The starting design is a nanobody set against the ribonuclease P protein component of an unclassified Candidatus Riflebacteria bacterium. Every structure and binding change described here comes from computation, not from experiment.

Target sequence, possibly one domain of the protein: MSVGNPQDSGRATLRAHSEFQRVFKEGTRFFRDGLGFCVRKASGISFRFGLSVPRRFGNAVLRNRLRRRIKEVIRHSSVLPESAELVICVNRPCAQFTFASLQAVCEWAFARVTRMRVIEPVAA

Starting nanobody: QVQLVESGGGSVQAGGSLRLSCVASGDTERIFQMGWFRQAPGKEREGVAALITFFPGTYYADSVKGRFTVSLDNAKNTVYLQMNSLKPEDTALYYCAAALFEQGVGLGEKNYKYWGQGTQVTVSA

Modelled complex:
Amino acid sequence: MSVGNPQDSGRATLRAHSEFQRVFKEGTRFFRDGLGFCVRKASGISFRFGLSVPRRFGNAVLRNRLRRRIKEVIRHSSVLPESAELVICVNRPCAQFTFASLQAVCEWAFARVTRMRVIEPVAA
Amino acid sequence: QVQLVESGGGSVQAGGSLRLSCVASGDTERIFQMGWFRQAPGKEREGVAALITFFPGTYYADSVKGRFTVSLDNAKNTVYLQMNSLKPEDTALYYCAAALFEQGVGLGEKNYKYWGQGTQVTVSA
Repeated sequence: MSVGNPQDSGRATLRAHSEFQRVFKEGTRFFRDGLGFCVRKASGISFRFGLSVPRRFGNAVLRNRLRRRIKEVIRHSSVLPESAELVICVNRPCAQFTFASLQAVCEWAFARVTRMRVIEPVAA
Repeated sequence: QVQLVESGGGSVQAGGSLRLSCVASGDTERIFQMGWFRQAPGKEREGVAALITFFPGTYYADSVKGRFTVSLDNAKNTVYLQMNSLKPEDTALYYCAAALFEQGVGLGEKNYKYWGQGTQVTVSA
């Protein structure tokens, strides 16, 4: 049945470049309040996320602070989607986000992802 | 709401190089992809190169791979096309284009909502 402990994989991050590329190419994209969201839903996968914070939106200190705040929103959220891989893309200067604004837009996005249907594979 | 202005076109001998620039202004927050297209006389407009603005990802037409490089200026909403080893068949009007976040990825013309007026590149034998 299950190979590993599925509860622990629900908070895993995307690590490899190819994993980011798959979500970007195969996923659905939407945008709100300076954040872009790229979402791949598929049966049999755990929730995983990745962050893209381009250098043009802040120095390393600002970018790392923003990453930490987004991870904190995810860690404490009670509404994380299931069966999804999500890339969150920052498209606004890092200094323009507050923790409250990040939490509001991320939780809105999580609810939207939860309502999305799993994309059925297309026979080759 | 988004304006694109190309520059850097001109005439050059075969084997030469040119760098095109495209400055985006206006409501640019939703732009996720910028691309270069070209139209030679009597031909359909074709995609040349594109990049994703928030994640490393580039696309090139087969005819320009290894010769052309698309890049983005971190501090300005400016995309560049470095064209090396130019050939007479690269002669065309070159357009900058921008896609909004929900639009398609790659070199398909229909993926792009905003277009510049174009800059002429002429490569003589």

Numbering runs sequentially along each chain, without an antibody scheme. The nanobody's CDR1 lies against target F24, F31, N91 and R92. CDR2 reaches from the helix bearing target H17, F20 and F24 across to S52, P54 and R56. CDR3 lays its F101 on the target strands around F31 and G36. Each mutant is made from the baseline, the best design so far.

Q: Binder Y59, in CDR2, has no steady contact with the target. Is Y59→F predicted to enhance binding?

A: No, predicted binding is essentially unaltered, and the baseline stays. The phenylalanine makes no lasting contact either, so the lost hydroxyl probably contributes little in this design.

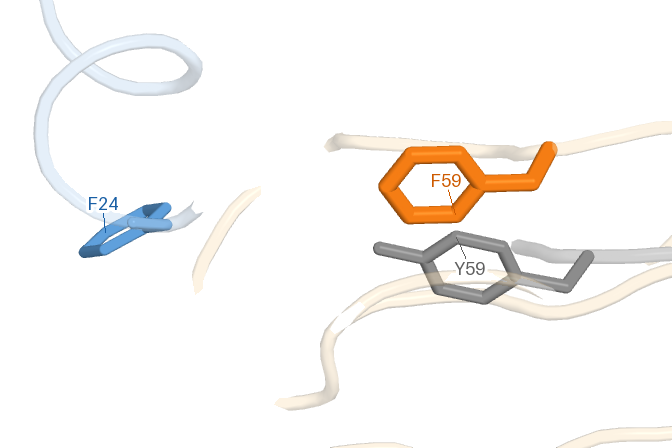
Binder Y59→F near target F24, with the old side chain in gray, the new one in orange and target residues in blue. Throughout, dashed lines are the polar contacts of just the one model drawn; the description keeps to bonds found in a majority of the models.

Q: Binder F54, in CDR2, packs against target F24, P54 and C89, and its backbone hydrogen-bonds to target S52. Should F54→N go into the affinity-maturation round?

A: Yes; it is predicted to boost binding, and the mutant becomes the baseline. Asparagine gives up target F24 but keeps the other contacts, adding hydrogen bonds to S52, N91 and the backbone of V90. A small amide can both donate and accept hydrogen bonds, so it likely satisfies polar groups that a phenyl ring can only cover.

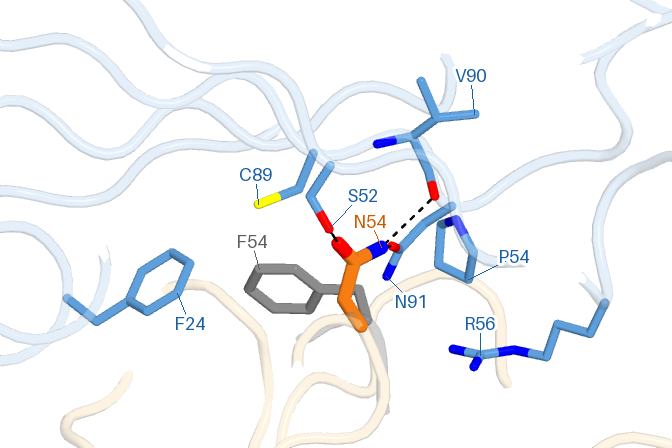
Binder F54→N among target S52, P54, C89, V90 and N91.

Q: In CDR1, binder R30 rests on target F31 and binder F32 on target F24. In CDR2, F55 lies along target H17, F20 and F24. Is R30→S/F32→L/F55→W expected to outperform the baseline at binding?

A: No, it underperforms badly in the prediction and is dropped. No reliable bound arrangement emerges. Shrinking two side chains and enlarging a third may spoil the fit to the target's aromatic rings, but no single edit can be blamed.

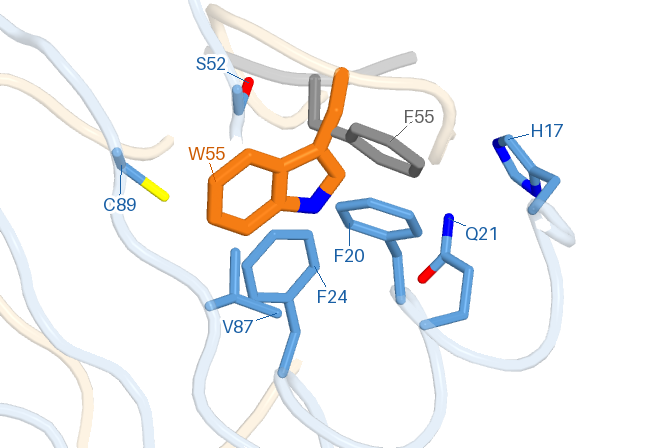
Binder F55→W near target H17, F20 and F24, with the mutant overlaid on the earlier design's pose.

Q: Binder E29, in CDR1, forms a salt bridge with target R92, touches F31 and hydrogen-bonds with G34 and N91. In CDR3, the Q103 backbone bonds to target R29, while V105 grazes target F24, K25 and R29. Does E29→K/Q103→D/V105→Y enhance modelled binding?

A: No, it sharply reduces modelled binding and is set aside. Where this mutant would sit is uncertain. Lysine would bring a positive charge toward target R92, a plausible cause, though the other edits may also matter.

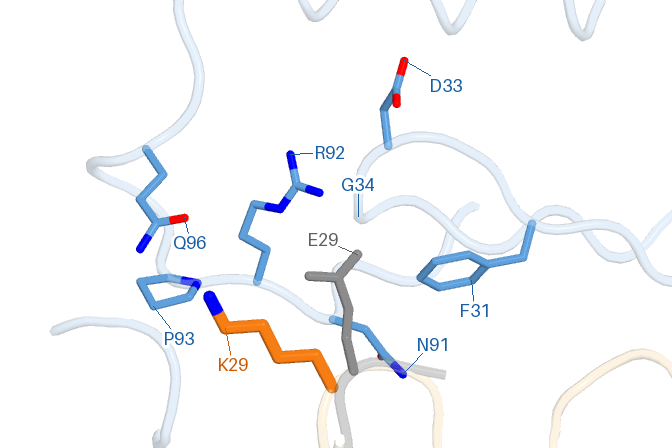
Binder E29→K near target F31, G34, N91 and R92, with the mutant overlaid on the earlier design's pose.

Q: Binder T53, in CDR2, bonds through its backbone to target R56, and F55 covers target H17, F20 and F24. Binder F101 makes a backbone bond to target R29 and packs across R29, F30, F31, G36, F37 and C89. Should T53→A/F55→Y/F101→I go forward to affinity maturation?

A: No; it is predicted to undermine binding severely, and no dependable pose is found. Replacing the broadly packed ring at 101 with a branched aliphatic group is a reasonable suspect, but this mutant cannot separate the edits.

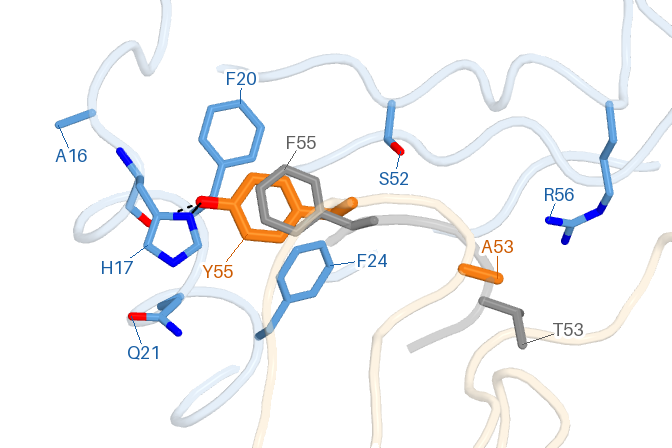
Binder F55→Y and T53→A near target H17, F20, F24 and R56.

Q: Binder F101 spreads over the target strands at R29, F30, F31, G36, F37 and C89. Does F101→L alone outperform the baseline in computed binding?

A: No, its computed binding is far poorer, so phenylalanine stays. The nanobody no longer settles into a convincing position. Leucine is hydrophobic too, which suggests that this surface needs the breadth and flatness of a ring.

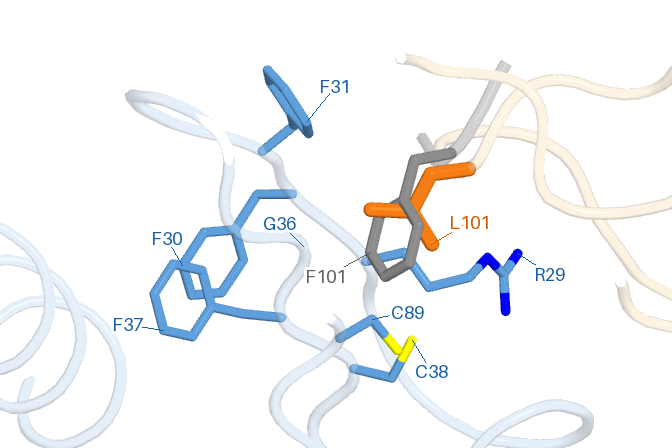
Binder F101→L beside target R29, F30, F31, G36, F37 and C89.

Q: Binder E29 pairs with target R92 and also contacts F31, G34 and N91. Is E29→P predicted to enhance binding?

A: No, it reduces predicted binding and is not kept. Proline ends up elsewhere, against target F57 and with a backbone bond to R56. Binder R30, I31 and T53 lose their contacts with target F31, N91 and R56, respectively. With no charge, no backbone NH and little flexibility, proline probably cannot hold CDR1 in its former place.

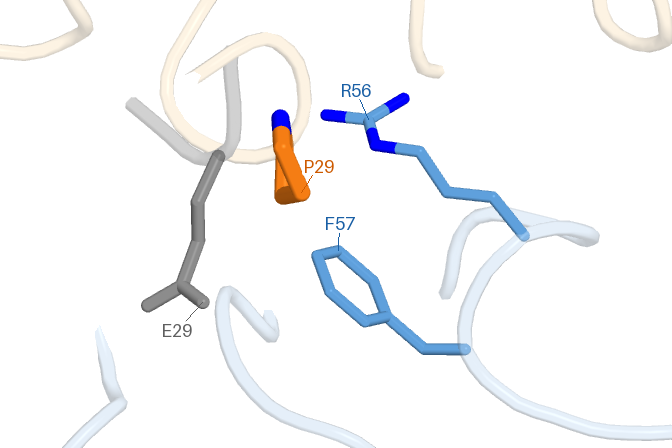
Binder E29→P near target R56 and F57, with the old binder overlaid on the new pose.

Q: Binder F32 packs against target F24. Should F32→W go into the affinity-maturation round?

A: No; it seems to undermine predicted binding, and the baseline stands. Tryptophan keeps target F24 and reaches C89, but binder N54 loses its own contact with C89 and a hydrogen bond to target S52. The larger ring appears to gain its contact by crowding a useful neighbor.

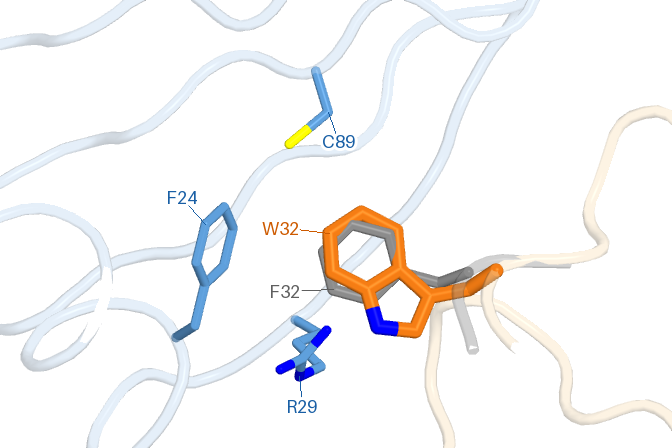
Binder F32→W among target F24, R29 and C89.

Q: Binder F101 is backbone-bonded to target R29, with its ring on the strand surface around F31, G36 and C89. Is F101→Y expected to outperform the baseline?

A: Yes, it outperforms in predicted binding and becomes the baseline. Tyrosine keeps the backbone bond and most of the packing, trades target F37 for C38, and both touches and hydrogen-bonds to N91. Binder E29 now also packs on target N91, and binder F32 on target R29. The likely advantage is a ring of the same shape with a hydroxyl that reaches a polar partner.

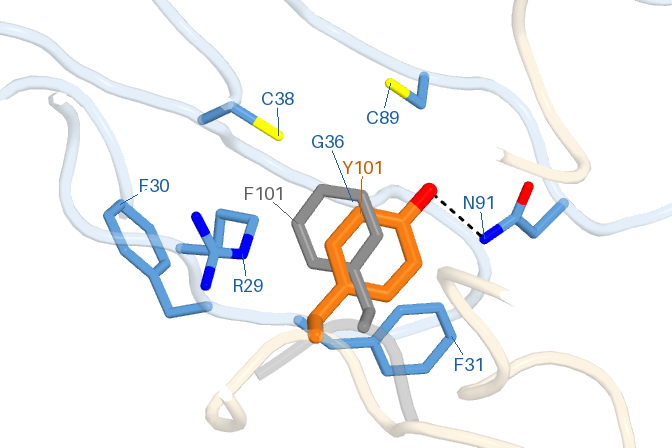
Binder F101→Y among target R29, F30, F31, G36, C38, C89 and N91.

Q: Binder I52, in CDR2, touches target F24. Y101 covers the strands and bonds to target R29 and N91, and V105 only brushes target F24 and R29. Does I52→F/Y101→F/V105→G enhance computed binding?

A: No, it greatly reduces computed binding and is discarded. Binder F52 and G105 find no steady partner, and F101 still packs but bonds to neither R29 nor N91. Binder P56 loses a backbone bond to target H17, although T53 gains a bond to target R56. The missing hydroxyl probably accounts for only part of so large a drop.

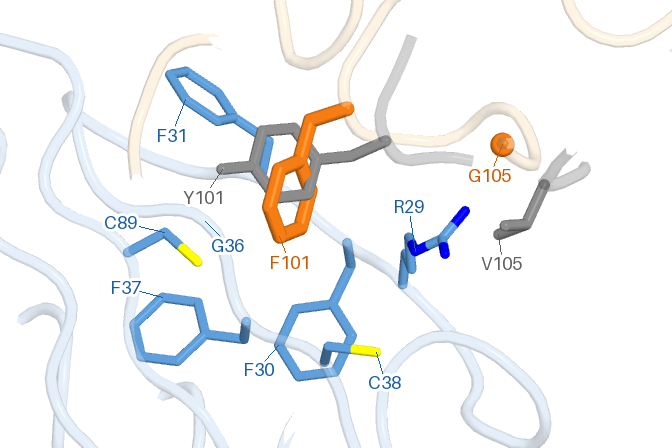
Binder Y101→F and V105→G, with target R29, F30, F31, G36, F37 and C89.

Q: Binder T53 has a backbone bond to target R56. N54 hydrogen-bonds with target S52, V90 and N91, and Y101 bonds to N91 from its seat on the strands. Should T53→L/N54→F/Y101→F go forward to affinity maturation?

A: No; it is predicted to weaken binding and is left behind. Leucine preserves the backbone bond and both phenylalanines pack, but neither can hydrogen-bond to target N91. Undoing two edits that each helped alone likely explains the loss, while the leucine's own effect is unknown.

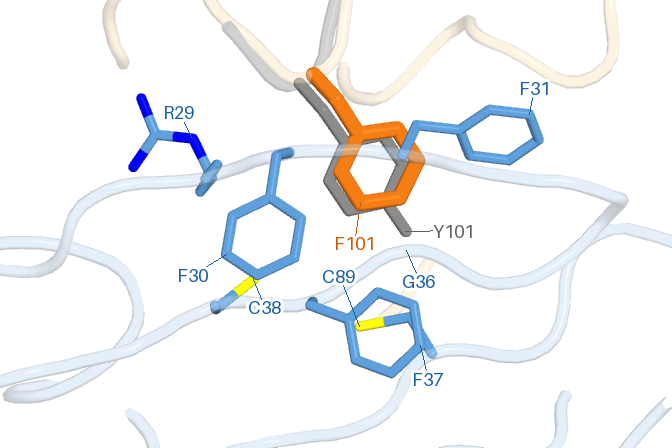
Binder Y101→F against target R29, F31, G36 and C89.

Q: Binder I52 touches target F24, F55 lies on target H17, F20 and F24, and the Q103 backbone bonds to target R29. Does I52→Y/F55→Y/Q103→N outperform the baseline in modelled binding?

A: Yes, it outperforms in the model, and all three edits enter the baseline. Each position keeps its contacts, and Y55 adds a hydrogen bond to target H17. Binder N74, in the framework, now rests on target R56 and V105 on target R29, while N54 loses its bond to V90. The H17 bond is an attractive explanation, but the credit belongs to the set. F55→Y also appears in an earlier mutant that fares poorly, which shows how little a combination reveals about any one edit.

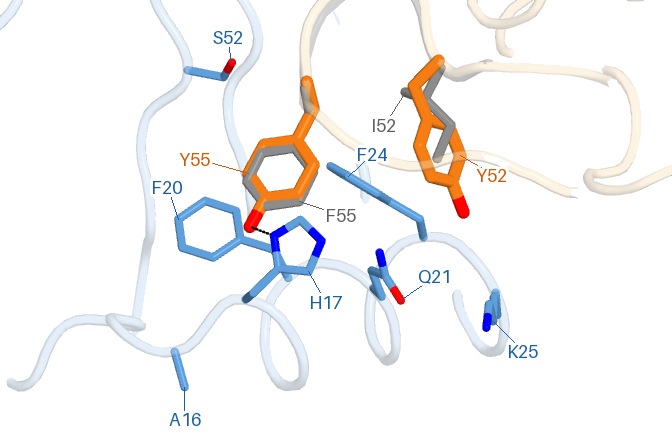
Binder F55→Y and I52→Y beside target H17, F20, F24 and K25.

Q: Binder E29 contacts target F31 and N91 and forms the salt bridge with R92. T53 bonds through its backbone to target R56, and V105 packs against target K25 and R29. Is E29→W/T53→Y/V105→I predicted to enhance binding?

A: No, predicted binding falls steeply, and the baseline holds. Tryptophan keeps target F31 and the backbone bond to N91 but cannot form the salt bridge. Y53 leans on target R56 without the bond, and I105 retains only K25. Binder Y59 and Y101 lose contact with target K25 and C89, respectively. Added bulk seems a poor substitute for polar pairing, though the edits are not separated.

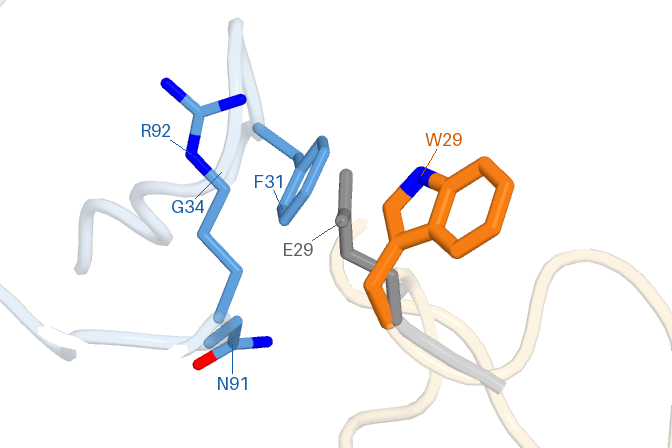
Binder E29→W near target F31, G34, N91 and R92.

Q: In CDR3, binder L100 has no steady target contact, Y101 packs on the strands and bonds to target R29 and N91, and V105 touches target K25 and R29. Should L100→G/Y101→W/V105→R go into the affinity-maturation round?

A: No; it is expected to undermine binding heavily and is dropped. G100 makes no steady contact, and W101 has neither of tyrosine's hydrogen bonds, though binder G104 picks up a backbone bond to target R29. R105 bonds to the backbone of target G27 but brings its positive charge close to R29. Repulsion, a looser loop and the bigger ring could each contribute.

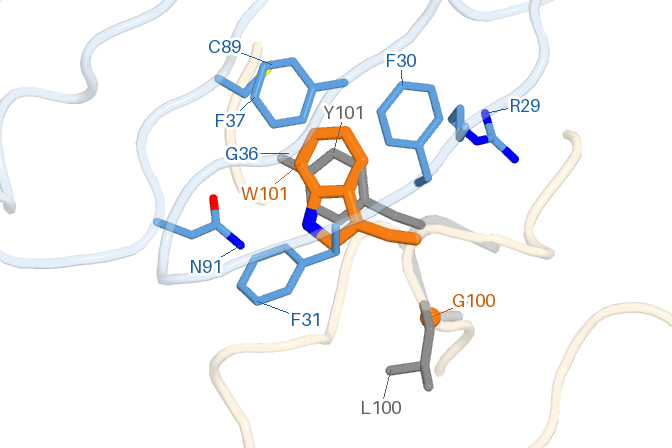
Binder Y101→W and L100→G, with target R29, F31, G36, C89 and N91.

Q: Binder Y101 lies over target R29, F30, F31, G36, C38 and C89 and hydrogen-bonds to N91. Is Y101→W alone expected to outperform the baseline?

A: No, it underperforms by a wide predicted margin, so tyrosine stays. Tryptophan packs broadly, keeps the backbone bond to target R29 and adds bonds to the backbones of F30 and F37. However, it loses N91 and C38, and binder F32 loses target C38 too. The double ring may fit less well, but these contacts do not fully explain the size of the loss.

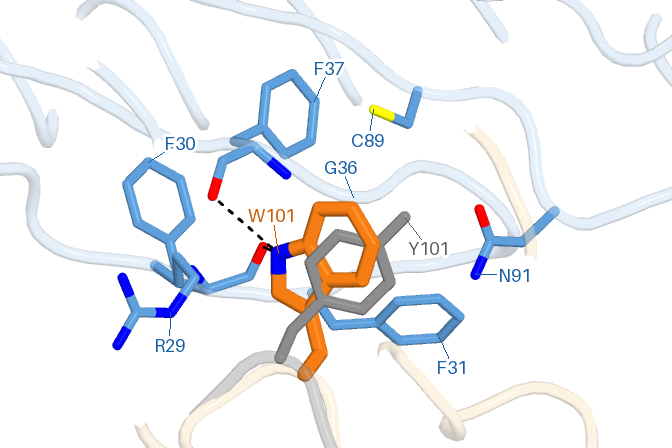
Binder Y101→W among target R29, F30, F31, G36, F37, C89 and N91.

Q: Binder Y101 combines wide packing on the target strands with hydrogen bonds to R29 and N91. Does Y101→H enhance predicted binding?

A: No, it reduces predicted binding drastically and is not adopted. No trustworthy pose results. Histidine's smaller, more polar ring probably covers too little of this surface and falls short of target N91.

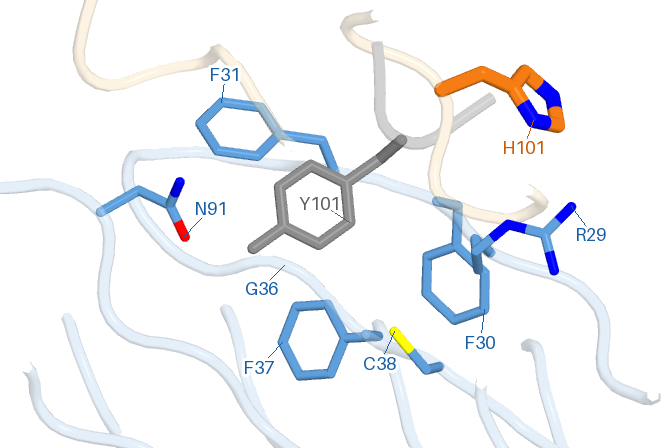
Binder Y101→H near target R29, F31, G36 and N91, with the mutant overlaid on the earlier design's pose.

The best design overall carries I52→Y/F54→N/F55→Y/F101→Y/Q103→N. Its predicted binding is far better than that of the start, and its interface is modelled with confidence.

Final nanobody: QVQLVESGGGSVQAGGSLRLSCVASGDTERIFQMGWFRQAPGKEREGVAALYTNYPGTYYADSVKGRFTVSLDNAKNTVYLQMNSLKPEDTALYYCAAALYENGVGLGEKNYKYWGQGTQVTVSA

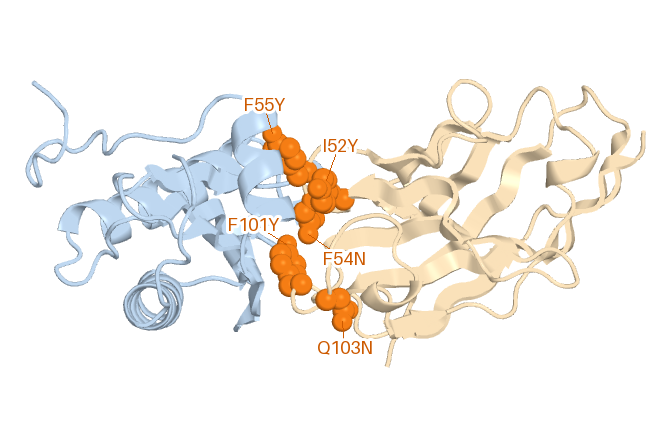
The whole final complex, with the target in pale blue, the binder in pale orange and the side chains that differ from the start as orange spheres.

On this target, the predictions favor well-fitted aromatic rings combined with hydrogen bonds. Binder position 101 needs a six-membered ring on the strands around target F31, G36 and C89, preferably tyrosine, which reaches N91. Leucine, histidine and tryptophan all fare much worse there. Position 54 prefers asparagine to phenylalanine, apparently for its bonds to target S52 and N91.

Along the target helix bearing H17, F20 and F24, the predictions favor phenylalanine over tryptophan at binder 32. They also favor tyrosines at 52 and 55, though these are supported only as a set with N103. Glutamate is best kept at binder 29, facing target R92, along with the backbone bonds from binder 53 to target R56 and from binder 101 and 103 to target R29. The things to avoid are proline at binder 29, bulk that crowds neighboring contacts and, on weaker evidence from combined edits, positive charges beside target R29 or R92.